# Substitutions in a minibinder against a Clostridium MazG protein

The target is a Clostridium protein containing a putative catalytic core domain of the NTP pyrophosphohydrolase MazG, and the binder is a 90-residue minibinder.

Target sequence: MKLMVLSHNDNLKQDNNTWSWNDIKEKHQEEAAELIQALTEKDNYQIAEEVLDEIQVCIGILDKLQRDGLNIEQMVLRHNKKLVNRNWKDKGVVNIQWCKNV

Starting binder sequence: NDENSAWSREYLLDRLDKQERFARRRLKKALKAAARNNTPRVRRKIAMLRKILKIVKILKQLLRAGEVTSDEAFRRIWGIILMQGAVVAQ

Backbone model:
């Protein structure tokens, strides 16, 4: 199962390679509100659509952090260690790999 | 690192298309509910959703005509999002 890392959309004049933290914040606010609406309606199809839109915002954040020099892999390892130290038990993993496009 | 955000007209129109799709889906559901049991609560939802669709139509016209700034259109779109939140919370 693969998700896109978004680059740009010429029709919308949107370029995620140069978007600011303020742009990302505003996008997150909109998607978060729409996910809350879907959750309130308990509409599973709409919930899935809106959570994927939110996941895309989060992928965009991680992409910008990585471009800005943050070691995302190490942040994930530290995060999982914190969860184990707080006695969370896992039931599996989601594997995240940054794959170059052809 | 905060920069001025100037969403394009094309982006704002795309956001309005999304809001229109939400409002139309919710209106269809509310009309079906009214056919089964036409309560005052359901009638209020229908009235609000029709108001939202009218606001979306007018704002699209203003954006296409260049008669509203991107900042003002962004604020009005946020208002539409909040109105839809109020509808679904009822």
């Amino acid at each position: 199962m693969k998700l896109m890392v978004l680059s740009h959309n010429d029709n919308l004049k949107q370029d995620n390679n140069t978007w600011s933290w303020n742009d990302i914040k505003e996008k997150h606010q909109e998607e978060a509100a729409e996910l809350i609406q879907a959750l309130t309606e308990k509409d599973n199809y709409q919930i899935a659509e809106e959570v994927l839109d939110e996941i895309q915002v989060c992928i965009g954040i991680l992409d910008k952090l990585q471009r800005d020099g943050l070691n995302i892999e190490q942040m994930v390892l530290r995060h999982n260690k914190k969860l184990v130290n707080r006695n969370w038990k896992d039931k599996g993993v989601v594997n995240i790999q940054w794959c170059k496009n052809v | 690192n905060d920069e001025n955000s100037a969403w394009s007209r094309e982006y704002l129109l795309d956001r309005l298309d999304k809001q229109e799709r939400f409002a139309r889906r919710r209106l269809k559901k509310a009309l079906k509910a009214a056919a089964r049991n036409n309560t005052p609560r359901v009638r209020r939802k229908i009235a609000m959703l029709r108001k939202i669709l009218k606001i979306v139509k007018i704002l699209k016209q203003l954006l296409r005509a260049g008669e509203v700034t991107s900042d003002e259109a962004f604020r009005r779109i946020w208002g539409i999002i909040l109105m839809q939140g109020a509808v679904v919370a009822q």

The site centres on a target helix rich in acidic residues, including D23, E26, E30, E31, E34 and E41. A target loop containing L12, K13 and Q14 flanks it, and D43, Q46, E50 and D53 lie nearby. The binder meets this surface with its N-terminal loop, helix 1 and helix 3. All structures and binding effects described here are computed predictions, not measurements. Each variant makes one substitution in the current lead, the best design so far, and is compared with it.

Variant 1. Y11R, in binder helix 1, makes predicted affinity far lower. The tyrosine hydrogen bonds to target E30, whereas the arginine variant cannot be placed reliably on the target, so its contacts are unknown. Arginine might seem a natural partner for glutamate, but the result suggests that a flexible, charged side chain cannot stand in for the aromatic ring here.

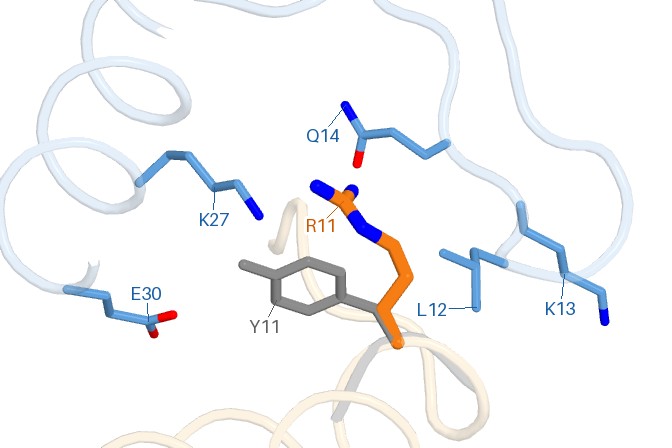
Y11R laid onto the earlier design's pose, with the old side chain in gray, the new one in orange and target L12, K13, Q14, K27 and E30 in blue. Here and below, any dashes link polar atoms that lie close in one sampled model; the text goes by what most predictions agree on, which may be fewer bonds.

Variant 2. With V88T in helix 3, the design is expected to be a much weaker binder. Valine rests against target Q37, T40 and E41, and the variant has no dependable binding geometry. Threonine has almost the same shape but exchanges a methyl group for a hydroxyl, so the nonpolar character of valine probably matters.

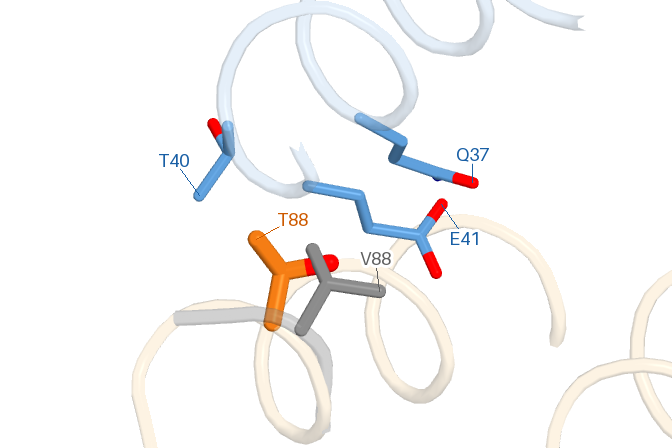
V88T superimposed on the earlier pose, beside target Q37, T40 and E41.

Variant 3. L12H, in binder helix 1, ranks higher and becomes the current lead. Neither leucine nor histidine makes a persistent contact with the target, and elsewhere binder S5 loses a hydrogen bond to target D23. The contacts do not explain the gain.

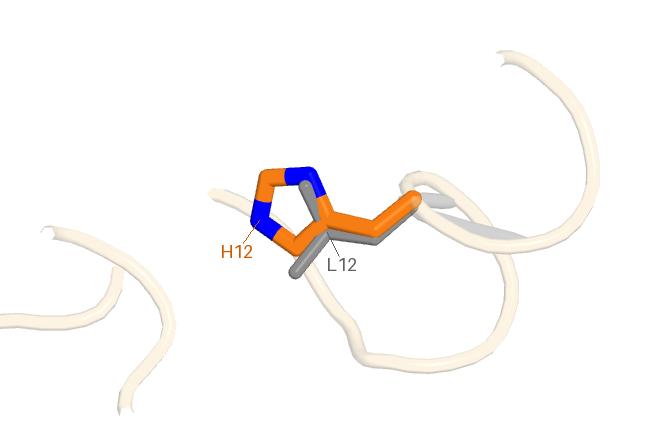
L12H in the binder, with no target residue near enough to be drawn.

Variant 4. The modelled interaction gets much weaker with R26F in helix 1. Arginine forms a hydrogen bond to target Q37 and a salt bridge with target E41. A phenylalanine side chain can supply neither, which plausibly explains why no convincing complex emerges for this variant.

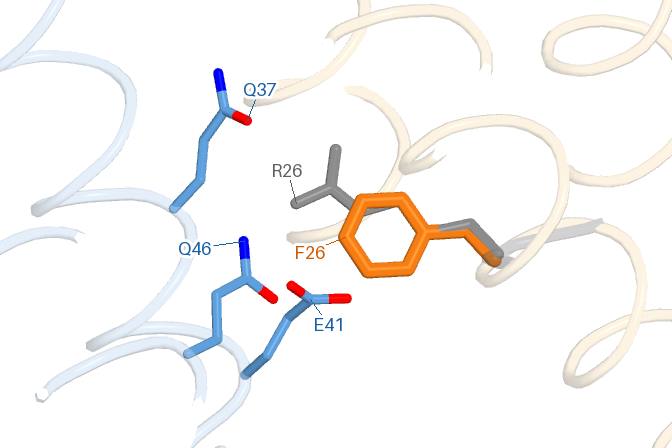
R26F overlaid on the earlier pose, with target Q37, E41 and Q46.

Variant 5. W78H, in helix 3, ranks far lower. Tryptophan lies against target Q29 and A33, where the small alanine leaves room for a broad ring. With histidine, the placement of the binder becomes uncertain. The smaller, more polar ring probably covers this patch poorly.

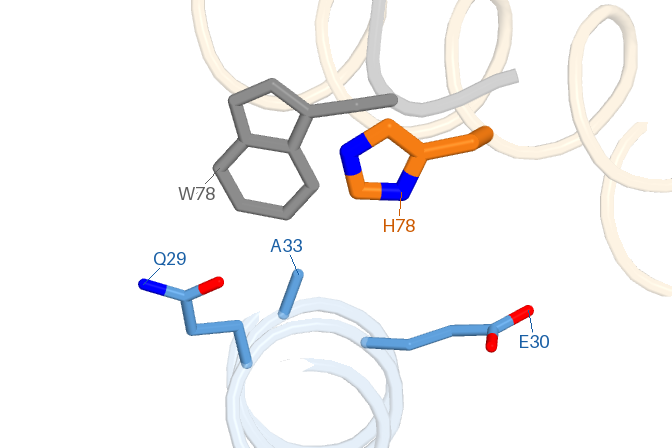
W78H beside target Q29, E30 and A33.

Variant 6. G85R, also in helix 3, lowers predicted affinity. Glycine only grazes target Q37, and arginine makes similarly marginal contact with target I36 and Q37. It finds no acidic partner, so it may add bulk near the interface with nothing to compensate. The current lead still carries only L12H.

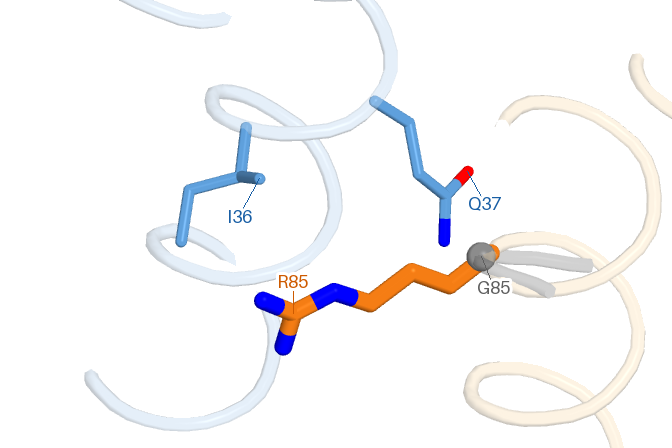
G85R near target I36 and Q37.

Variant 7. With F22K in helix 1, the modelled interaction gets stronger. Phenylalanine packs against target E34. Lysine keeps that packing while adding salt bridges to target E34 and E50 and a hydrogen bond to target Q46. Its hydrocarbon stem and charged tip appear to suit this acidic patch better than a nonpolar ring does. Packing also shifts elsewhere: binder Y11 and R25 gain contact with target Q14 and Q46 respectively, while binder W7 and K18 lose some. F22K joins L12H in the current lead.

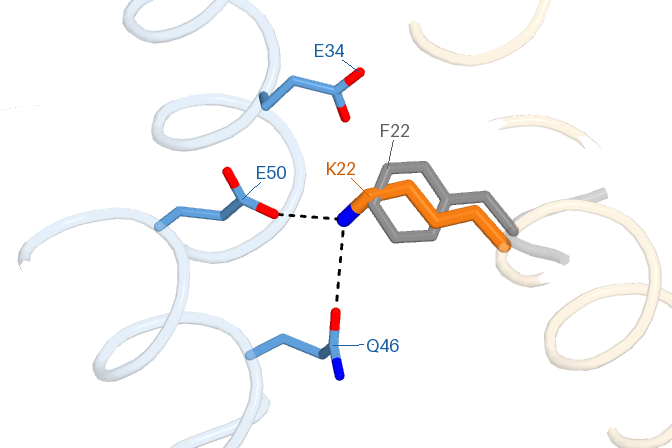
F22K with target E34, Q46 and E50.

Variant 8. Predicted affinity is higher with F74R in helix 3. The phenylalanine leans on target E26, and arginine preserves that contact while forming salt bridges with target D23 and E26. As at binder position 22, the likely benefit is a complementary charge on a side chain long enough to pack. In the binder's N-terminal loop, E3 and S5 gain backbone hydrogen bonds to target S20 and D23, and W7 regains contact with target W19, although binder K22 stops packing against target E34. F74R is carried forward with L12H and F22K.

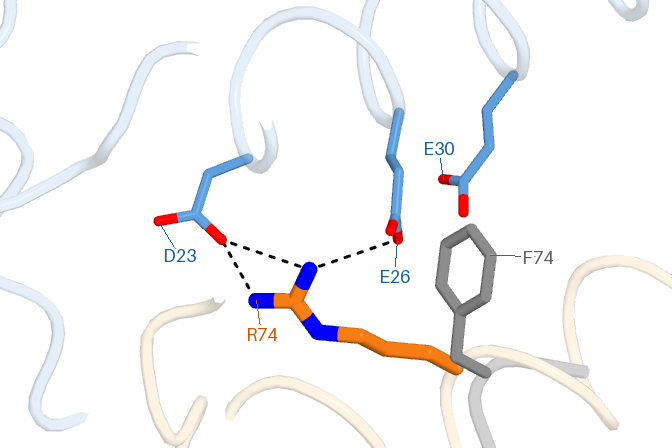
F74R with target D23, E26 and E30.

Variant 9. Y11F ranks about level with the current lead and is not kept. In this lead, binder Y11 packs against target Q14 and W19 and hydrogen bonds to target K27. Phenylalanine retains the packing without the hydrogen bond. Together with Y11R, which is made in the starting design, this suggests that the ring matters more than its hydroxyl.

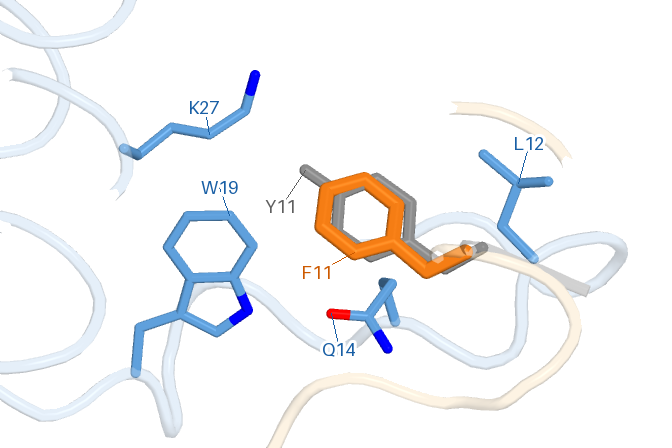
Y11F among target L12, Q14, W19 and K27.

Variant 10. R15K, in helix 1, leaves predicted affinity essentially unchanged. Arginine forms a salt bridge with target E30 but also sits near the positive charge of target K27. Lysine keeps the bridge and avoids that close approach, yet any relief from repulsion brings no net advantage. The lead retains R15.

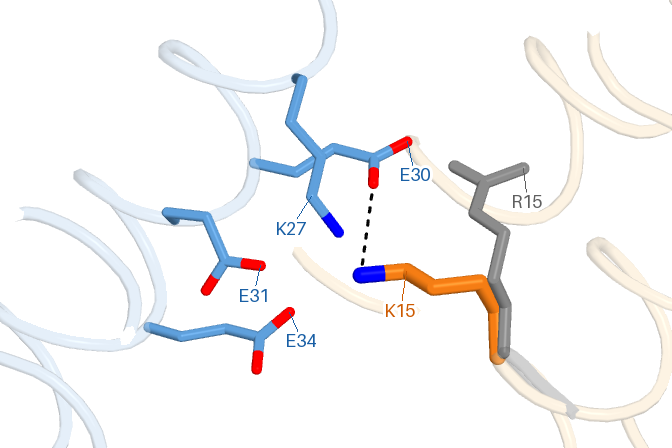
R15K with target K27, E30, E31 and E34.

Variant 11. The modelled interaction is about as strong with K18R in helix 1, and the lead stays as it is. Both side chains form salt bridges with target E31, E34, E50 and D53, though the variant loses a hydrogen bond between binder S8 and target Q14. This acidic cluster seems to accept either positive group.

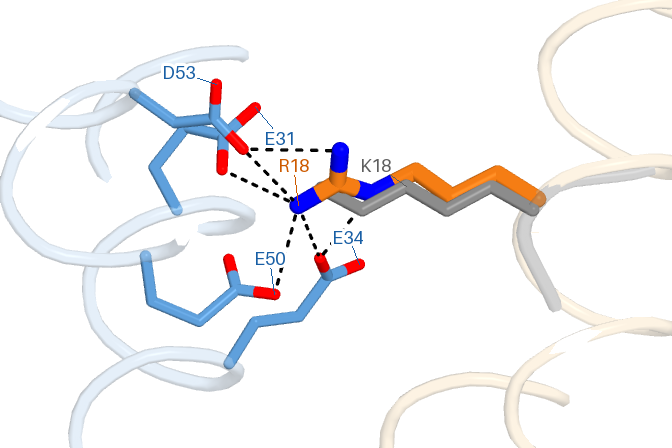
K18R facing target E31, E34, E50 and D53.

Variant 12. E3R, in the N-terminal loop, ranks about the same and is not adopted. Either residue makes a backbone hydrogen bond to target S20, and neither forms a salt bridge. That may be why reversing the charge matters so little, even against an acidic target.

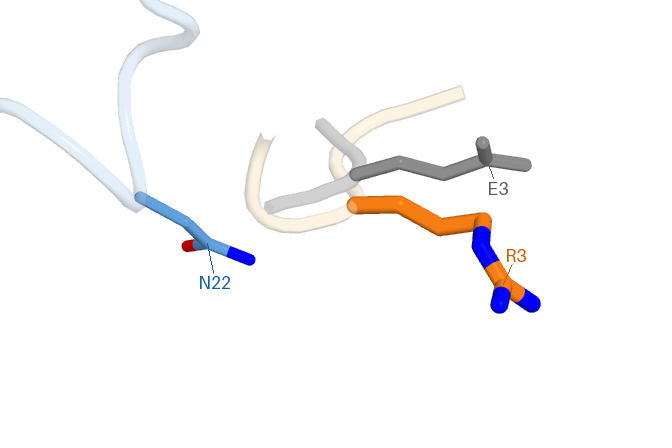
E3R near target N22.

Variant 13. With W7Y in the same loop, the design is expected to be a weaker binder. Tryptophan packs against target W19, D23 and K27. Tyrosine keeps the W19 and D23 contacts and adds a hydrogen bond to the D23 backbone, but no longer rests on K27. Binder E3 and S5 also lose their backbone hydrogen bonds. The larger ring may seat this loop better, outweighing new contacts made by binder S8 and Y11, and W7 stays.

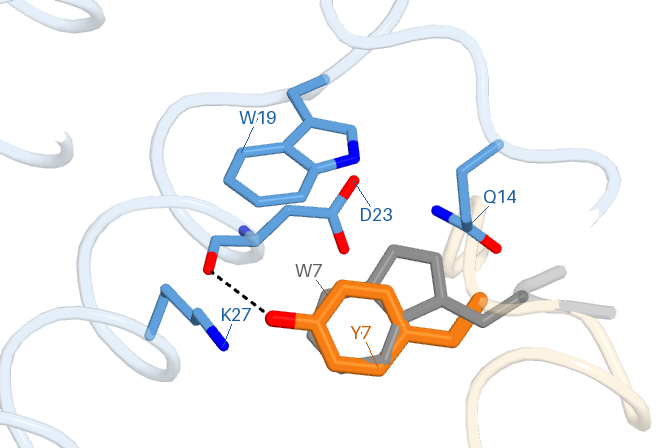
W7Y with target Q14, W19, D23 and K27.

Variant 14. R15Q gives lower predicted affinity and is set aside. The salt bridge to target E30 becomes a neutral hydrogen bond. Elsewhere, binder S5 loses its hydrogen bonds to target D23, and binder Y11 loses its packing against target W19. The cost could therefore arise at the substituted position or from these wider shifts.

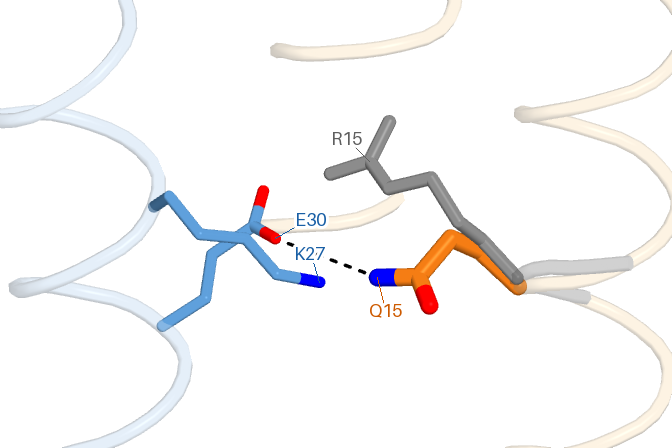
R15Q beside target K27 and E30.

Variant 15. E10Y, in helix 1, makes little difference to the modelled interaction and is not retained. Glutamate packs against target L12 and K13 and forms a salt bridge with K13, while tyrosine keeps only the packing. The bridge appears dispensable, although rearranged hydrogen bonds along the binder's N-terminal loop may offset its loss.

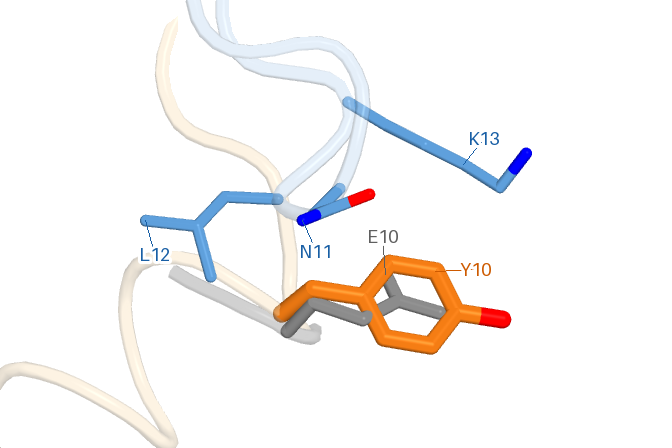
E10Y next to target N11, L12 and K13.

Variant 16. R15N ranks about equal to the current lead, which keeps its arginine. Asparagine gives up the salt bridge to target E30 and only brushes target K27, while binder W7 gains packing against target E26 and E30. Loss of charge alone therefore cannot account for the R15Q result. The contacts at position 15 do not explain why the two amides differ.

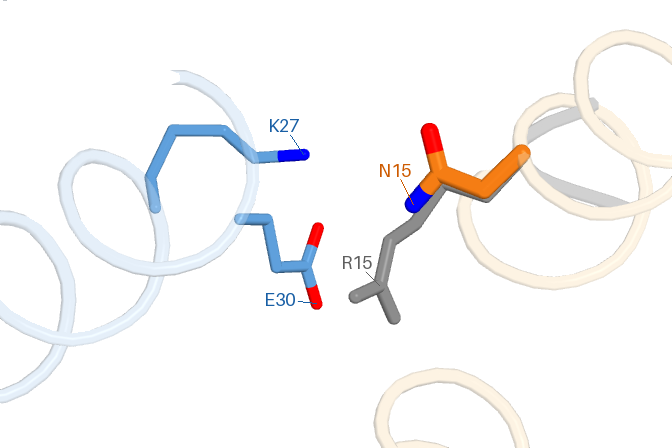
R15N with target K27 and E30.

Variant 17. The modelled interaction gets weaker with V88Y, so valine stays. Where valine fits against target Q37, T40 and E41, tyrosine packs only against E41. A new salt bridge between binder K29 and target D43 does not make up the difference. Taken with V88T, this points to a preference for a side chain that is both compact and nonpolar.

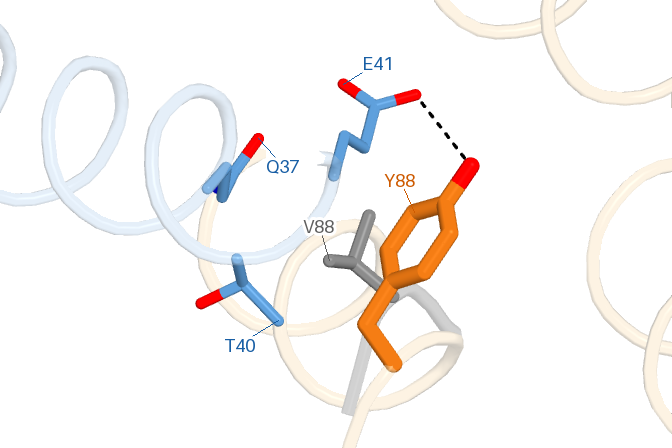
V88Y beside target Q37, T40 and E41.

Variant 18. N37K, in a binder loop, leaves predicted affinity about the same and is not carried forward. Neither residue has a lasting contact with the target, so the added positive charge presumably lacks a partner.

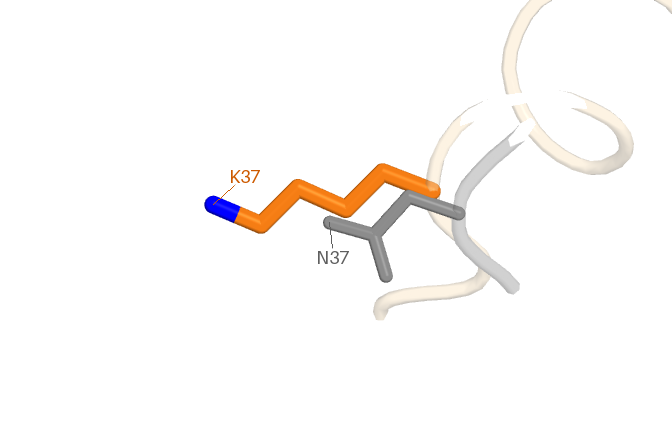
N37K in the binder, with no target residue close enough to show.

Variant 19. With I81N in helix 3, the design is expected to bind about as well as the current lead, which is retained. Isoleucine packs against target E30 and makes a backbone hydrogen bond to target Q37. Asparagine keeps the backbone bond and trades the packing for hydrogen bonds to target E34 and Q37, while binder W78 also loses its packing on E30. The polar gains and packing losses may roughly cancel.

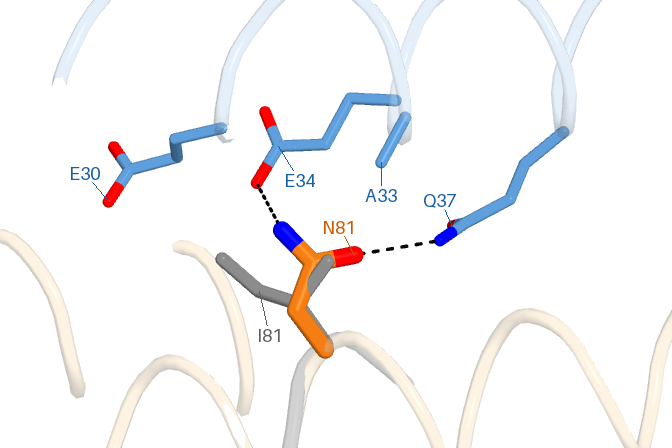
I81N with target E30, A33, E34 and Q37.

The best design overall is variant 8, which carries L12H, F22K and F74R. It ranks far higher than the starting design, and its interface is predicted with confidence.

Final binder sequence: NDENSAWSREYHLDRLDKQERKARRRLKKALKAAARNNTPRVRRKIAMLRKILKIVKILKQLLRAGEVTSDEARRRIWGIILMQGAVVAQ

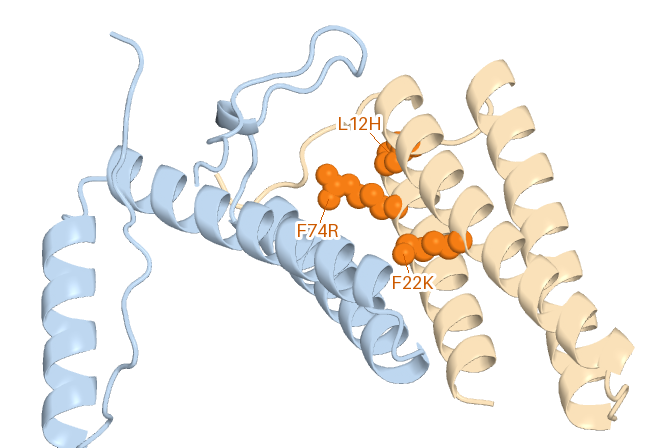
The final complex, with the target in pale blue, the binder in pale orange and the side chains introduced by L12H, F22K and F74R as orange spheres.

Against this target, the predictions favor long, positively charged side chains placed where they reach acidic partners. Binder K22 pairs with target E34 and E50, and binder R74 with target D23 and E26. Binder R26 engages target Q37 and E41, and either lysine or arginine at binder position 18 serves the cluster of target E31, E34, E50 and D53. Position 15 is less clear, accepting arginine, lysine or asparagine but faring worse with glutamine. Histidine is favored over leucine at binder position 12 for reasons the contacts do not reveal.

Around these charges, the predictions favor well-fitted packing from the binder: tryptophan at position 7 against target W19, D23 and K27, tyrosine or phenylalanine at 11 against target Q14 and W19, tryptophan at 78 over target Q29, E30 and A33, and valine at 88 against target Q37, T40 and E41. They argue against smaller rings at 7 or 78, phenylalanine at 26, arginine at 11 or 85, and a polar or bulky replacement at 88.